# Nanobody substitutions against a formyltransferase family protein

The target was a formyltransferase family protein from Nitrososphaerota.

Target sequence: MKYVLCAHRDWAKKLFVKLSKKYKSFILLENPKTLTFSYLEQIQPKYIFFPDWSWIIPSKIVNTFSCVCIHESNLPKFRGGSPLQNQIIRGITKTKSTAFIMNEKLDSGDILLQKDLSLEGSIDEIFDRMIENDFKIISEIINGKFSRRKQNGHPTVFKRRLPEQSELKNLNFSKLYLYNFIRMLSDPYPNAFIKIGKRKIVFKNANFDGKNLHCEVSIE

Starting nanobody, numbered sequentially: QVQLQESGGGLVQAGGSLRLSCAASGNTSGIVLMGWYRQAPGKEREFVASIIPTGDPTYADSVKGRFTISRDNAKNTVYLQMNSLKPEDTAVYYCAVRVNPRSPTALFDFYWGQGTQVTVSS

Predicted complex (target, then binder):
Amino acid sequence: MKYVLCAHRDWAKKLFVKLSKKYKSFILLENPKTLTFSYLEQIQPKYIFFPDWSWIIPSKIVNTFSCVCIHESNLPKFRGGSPLQNQIIRGITKTKSTAFIMNEKLDSGDILLQKDLSLEGSIDEIFDRMIENDFKIISEIINGKFSRRKQNGHPTVFKRRLPEQSELKNLNFSKLYLYNFIRMLSDPYPNAFIKIGKRKIVFKNANFDGKNLHCEVSIE
Amino acid sequence: QVQLQESGGGLVQAGGSLRLSCAASGNTSGIVLMGWYRQAPGKEREFVASIIPTGDPTYADSVKGRFTISRDNAKNTVYLQMNSLKPEDTAVYYCAVRVNPRSPTALFDFYWGQGTQVTVSS
């Protein structure tokens, strides 16, 4: 029995390593050019999982194979790109890891499983919680421990953030807002910055103790 | 569940032709793919050809131009026309279907036929 994981960020490759220790028949695809219908026909995977995939999947694939996406929101809210950032910037601290069966419509397929996901702390801490959630979700799906249900409620959709959106025009925001803005854009995301004259101040490693916001900066 | 009934295998001389048929029965409304695979002795099972409900076929490179897959949606039957057969085409040919059961506890699944022997003599 073969399974495919489509992922390209480092956190999702760590998830692959963890899955490979438990399931010997996992195959990693990192490049959208390797995800082809003919290759999938040759290997005949039972499930194709997408914990971290930024490219459109051809309709022939989603209509023919069991394509399971894991998205970091309480779907149907926050469909589309940059779900972590679009929630964190809005002050959301509790969300879901949602597994759903893909179809031709953006993030709208039937939900299979959800797990609680905290958006507190650093991006790296959030990624670690995502790895734990996704490992459990994928394991439960492989073991048949899921039930399909339609998404209910009014959807919201957001575009993927662009690097120019990492610019702060000024610092006239609450310390909590600045904390969220800086931490949601930690590596590997385009880091938060402010332009002062010919220089660019890049913000890193934000920590907020409820009174003061601390961070490291690089002057470029 | 889906049941598959294959026919059309046999012995043929190199350069000859055969036509394989596979009829699907049972809960066929969820079929999203019908296809053919083959397994030669000592080798792994390999993809040959497939066709989706809209009639768009896919072929392995080794059979392009020689084999033609088609389907009759009303009969839930897939056909493989094999022309210009070579000894290397000798294998057990398996019909397969992929099914979306559209139920709350099931995802897509894959059903295999029993296989039919194709032998191409030189």

All structures and binding effects were computed rather than measured.

## I52K

The first mutant put lysine in place of CDR2 residue I52, which rested against target K60. Relative to the starting template, predicted binding deteriorated sharply. No reliable pose emerged, but a positive charge beside K60 probably introduced repulsion.

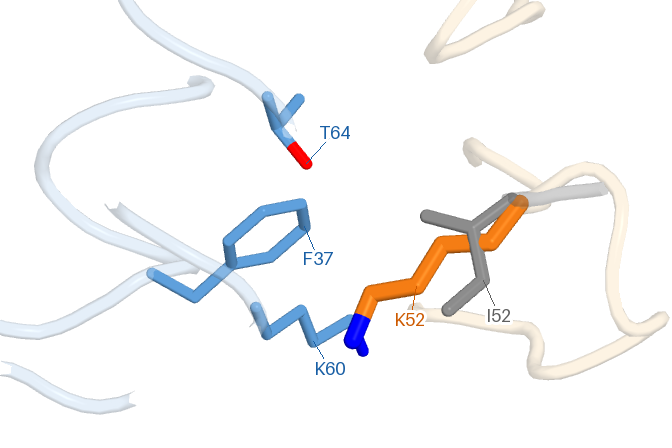
I52K overlaid on the template pose near target F37, K60 and T64, with the old side chain gray, the new one orange and target residues blue. Here and below, any dashes link polar atoms that lie close in one sampled model; a bond that most other predictions lack is treated as absent in the text.

## D56E, R98L, S103A and A106L

Four binder residues changed together. D56 had formed a salt bridge with target K60, while R98 hydrogen-bonded to target Q44 and the T64 backbone and lay against T64 and F65. S103 and A106 grazed target R148, and A106 also brushed F146.

The combination seemed to diminish predicted affinity. The model could not place this mutant confidently, and no single substitution could be blamed.

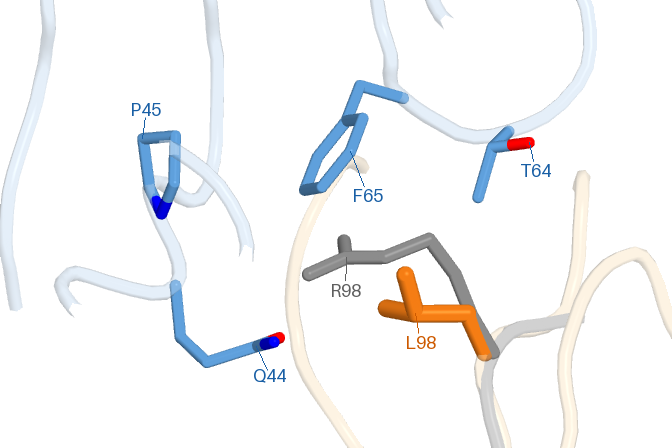
R98L overlaid on the template pose near target Q44, T64 and F65.

## R98L

Alone, R98L replaced the CDR3 arginine that reached target Q44, T64 and F65. It rendered the nanobody a far weaker predicted binder than the template. The pose was uncertain, but leucine's inability to make side-chain hydrogen bonds was a likely cause.

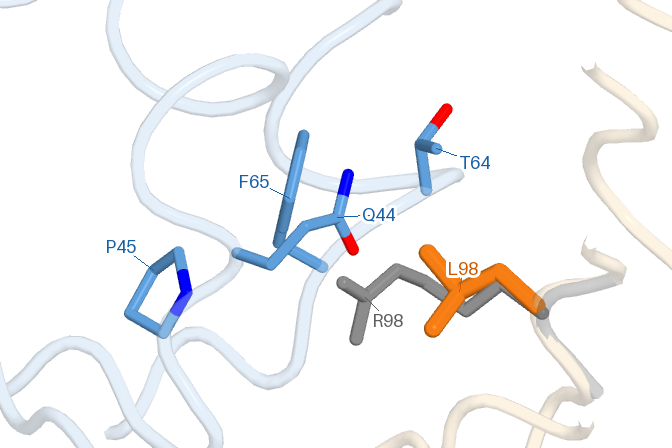
R98L laid onto the template pose beside target Q44, P45, T64 and F65.

## R98W

The same arginine, with its bonds to target Q44 and T64, next became tryptophan. With this substitution, the complex was expected to be much less stable. No dependable pose resulted; presumably a rigid, neutral ring could not reproduce arginine's flexible reach and multiple hydrogen-bond donors.

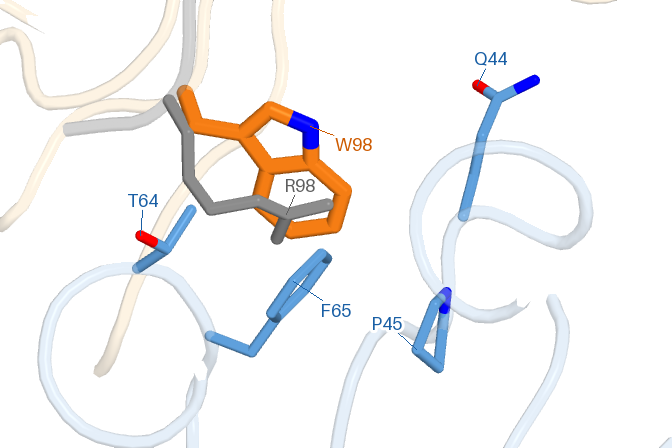
R98W near target Q44, T64 and F65.

## F108E

Glutamate replaced CDR3 residue F108, which lay across target N63 through S66 and bonded to S66 through its backbone. Computed binding fell far below the template's. The mutant's placement was unresolved, but trading a broad ring for a charge probably cost packing and made burial unfavorable.

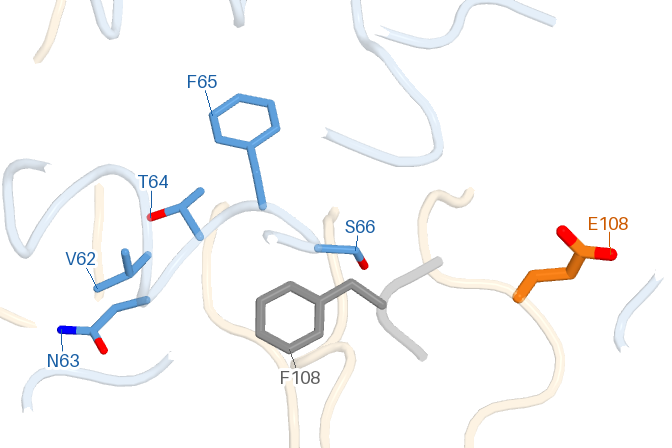
F108E overlaid on the template pose along target V62 through S66.

## T58M

Methionine replaced CDR2 residue T58, which touched target F37 and S38 and hydrogen-bonded to K60. T58M appeared to reduce modelled affinity greatly. Without a trustworthy pose, either the missing hydroxyl or crowding by the longer side chain remained plausible.

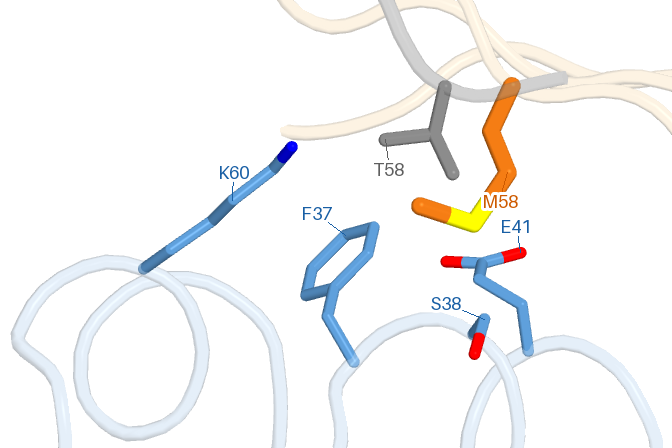
T58M near target F37, S38, E41 and K60.

## F110H

Histidine replaced CDR3 residue F110, whose ring leaned on target Q44. The substitution made the nanobody a far stronger predicted binder, and this mutant became the template.

H110 hydrogen-bonded to Q44, suggesting that a polar ring suited the glutamine amide better. Binder R98 also gained a salt bridge with target E41. These bonds apparently outweighed the packing lost by binder Y37 against Q44 and by binder L107 against target L112 and R148.

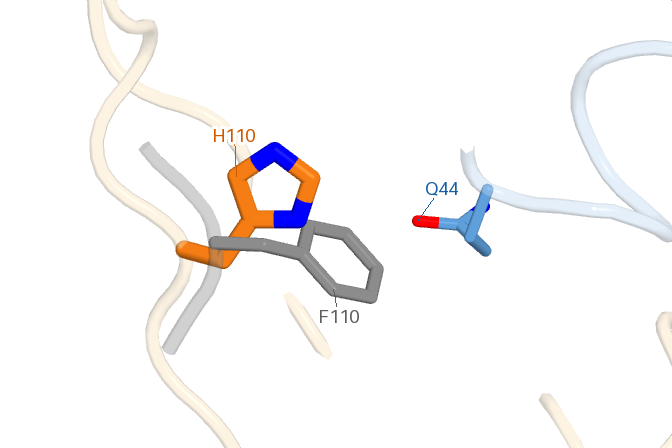
F110H beside target Q44.

## I52Q, T105D, L107F and H110T

Before these four substitutions, binder I52 touched target K60, the T105 backbone bonded to target R148, L107 met target K46 and Y47, and H110 bonded to target Q44. With all four, the complex was predicted to be far less stable. No convincing pose formed. Threonine may have been too short to reach Q44, but its effect was not isolated.

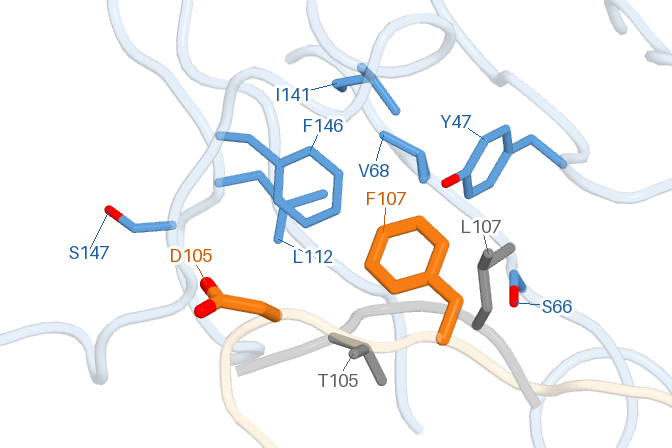
L107F and T105D near target Y47, S66, L112 and F146.

## P101S

Serine replaced CDR3 residue P101, which only skimmed target R148. Predicted binding improved, and P101S joined the template.

S101 still scarcely reached R148, but the backbone of binder A106 gained a hydrogen bond to it. Meanwhile, binder R98 and L107 lost packing against target T64 and Y47, respectively, and F108 lost its backbone bond to target S66. Removing proline may have let the loop resettle, though the contacts did not clearly explain the gain.

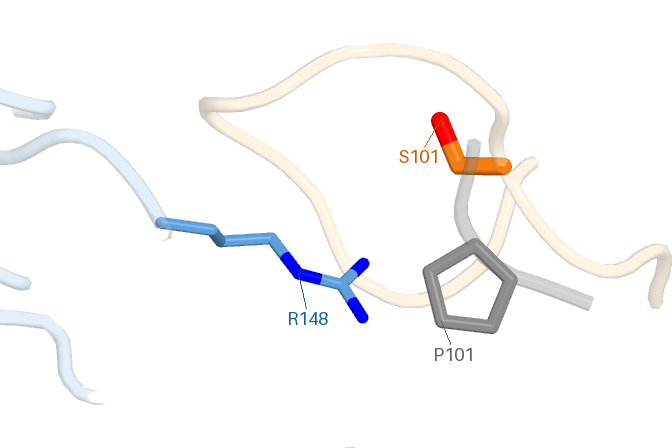
P101S beside target R148.

## N100R, T105N, A106E and L107F

These substitutions all fell in CDR3. In the template, N100 had no consistent partner, T105 brushed target Y47, G144 and F146, the A106 backbone bonded to target R148, and L107 touched target S66 and I101. The set seemed to enhance computed affinity, and all four were carried forward.

E106 formed a salt bridge with target K46, and F107 spread across target Y47, S66, I101, L112, F146 and R148. Binder R100 and N105 made only glancing contacts, while L33 lost its packing against target T64 and P104 its backbone bond to target R148. Charge pairing and fuller coverage of a largely hydrophobic patch plausibly helped, although neither was tested alone, and L107F had also appeared in the earlier unfavorable combination.

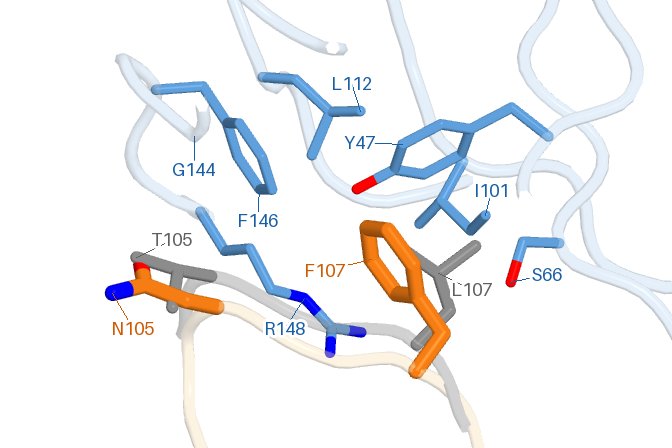
L107F and T105N near target Y47, I101, L112, F146 and R148.

## R98L on the updated template

Leucine again replaced binder R98, which now paired with target E41 as well as contacting Q44, T64 and F65. The mutant was predicted to bind far less strongly than the template.

L98 retained only packing against T64. Binder Y37 gained hydrogen bonds to Q44 and the E41 backbone, but these apparently could not make up for arginine's polar network.

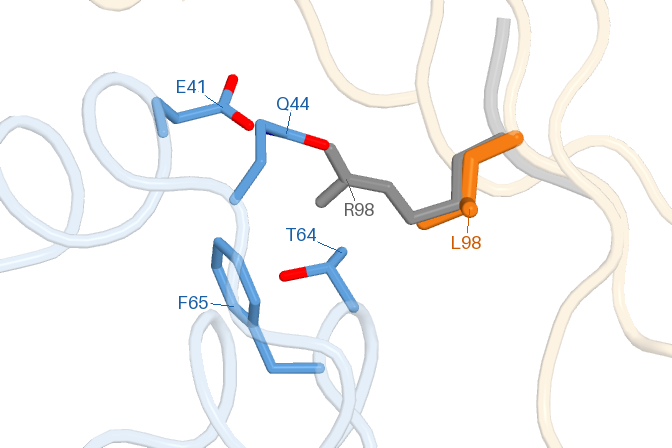
R98L near target E41, Q44, T64 and F65.

## F108D

Aspartate replaced binder F108, whose ring still covered target N63 through S66. Once the nanobody carried F108D, the modelled complex was much less stable.

D108 hydrogen-bonded to S66, but the ring's packing vanished, as did the salt bridge between binder R98 and target E41. Together with F108E, this suggested that the site, despite its polar residues, preferred a broad nonpolar face to an acid.

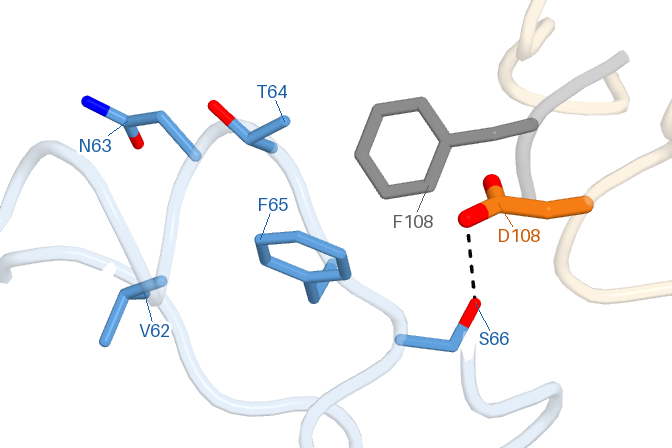
F108D along target V62 through S66.

## L33Y

Tyrosine replaced CDR1 residue L33, which sat against target F37. Compared with the template, predicted binding worsened.

Y33 touched target F37, E41 and T64 and hydrogen-bonded to E41. However, framework residue Y37 traded its bond to the E41 side chain for one to the backbone, and binder V32 and F47 lost packing against target T64 and S38, respectively. The larger ring probably made its contacts at its neighbors' expense.

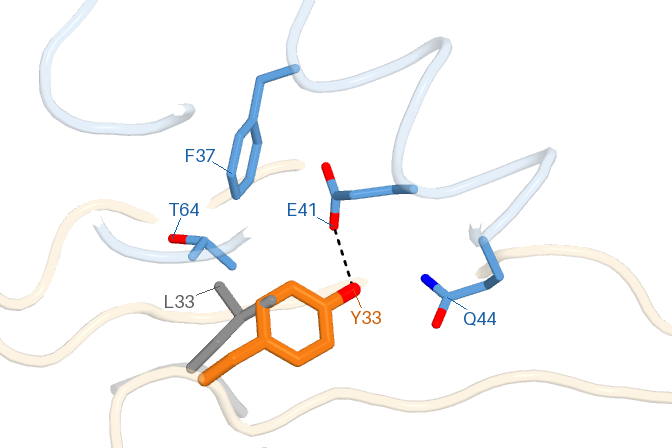
L33Y near target F37, E41, Q44 and T64.

## R98N

Asparagine replaced binder R98 amid target E41, Q44, T64 and F65. R98N appeared to cut predicted affinity steeply. N98 hardly reached even T64, so polarity alone seemed insufficient without arginine's length and charge.

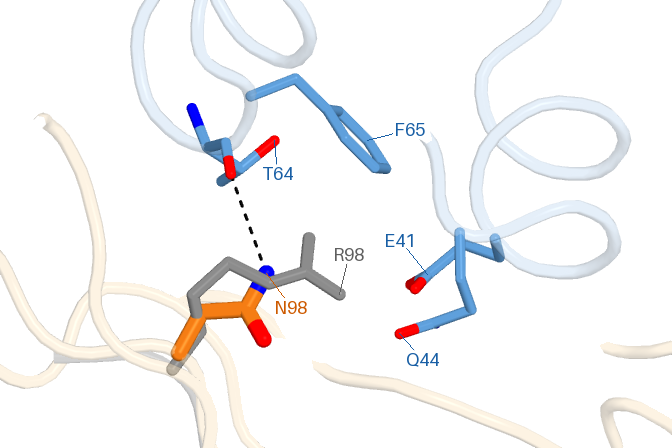
R98N near target E41, Q44, T64 and F65.

## T58S

This substitution removed a methyl group from binder T58, which touched target F37 and S38 and bonded to K60. The mutant was expected to bind about as strongly as the template, which was retained.

S58 lost the S38 contact but kept the F37 packing and K60 hydrogen bond. Set beside T58M, this suggested that a small side chain with a hydroxyl was sufficient.

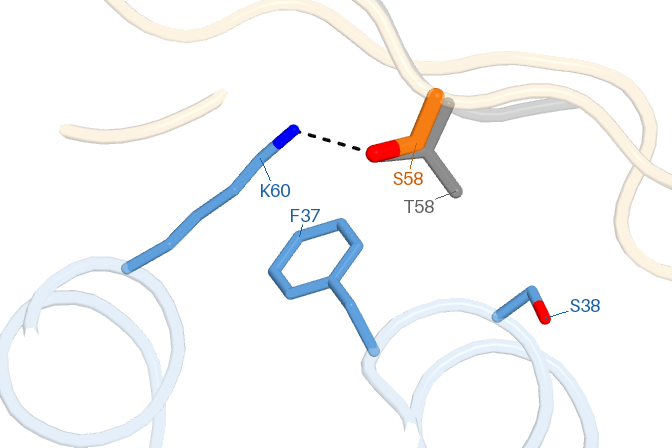
T58S near target F37, S38 and K60.

## What this target wants from a binder

The best design carried N100R, P101S, T105N, A106E, L107F and F110H, and was predicted to bind far better than the starting nanobody.

Final sequence: QVQLQESGGGLVQAGGSLRLSCAASGNTSGIVLMGWYRQAPGKEREFVASIIPTGDPTYADSVKGRFTISRDNAKNTVYLQMNSLKPEDTAVYYCAVRVRSRSPNEFFDHYWGQGTQVTVSS

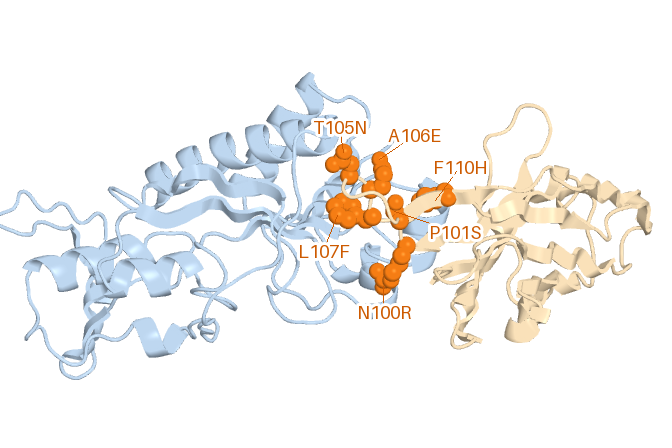
The final complex, with the target pale blue, the binder pale orange and substituted side chains as orange spheres.

The predictions favored a polar network around target E41 and Q44, built from binder R98, Y37 and S50, with histidine preferred to phenylalanine at 110. They also favored an aromatic ring at binder 108 against target N63 through S66. Around target K60, the preferred binder residues were a hydrophobe at 52, an acid at 56 and threonine or serine at 58, while framework F47 covered target S38, E41 and Q42. Glutamate at 106 facing target K46 and phenylalanine at 107 on the hydrophobic patch were supported only as part of a group.

The predictions disfavored leucine, tryptophan or asparagine at binder 98, acids at 108, lysine at 52, methionine at 58 and tyrosine at 33.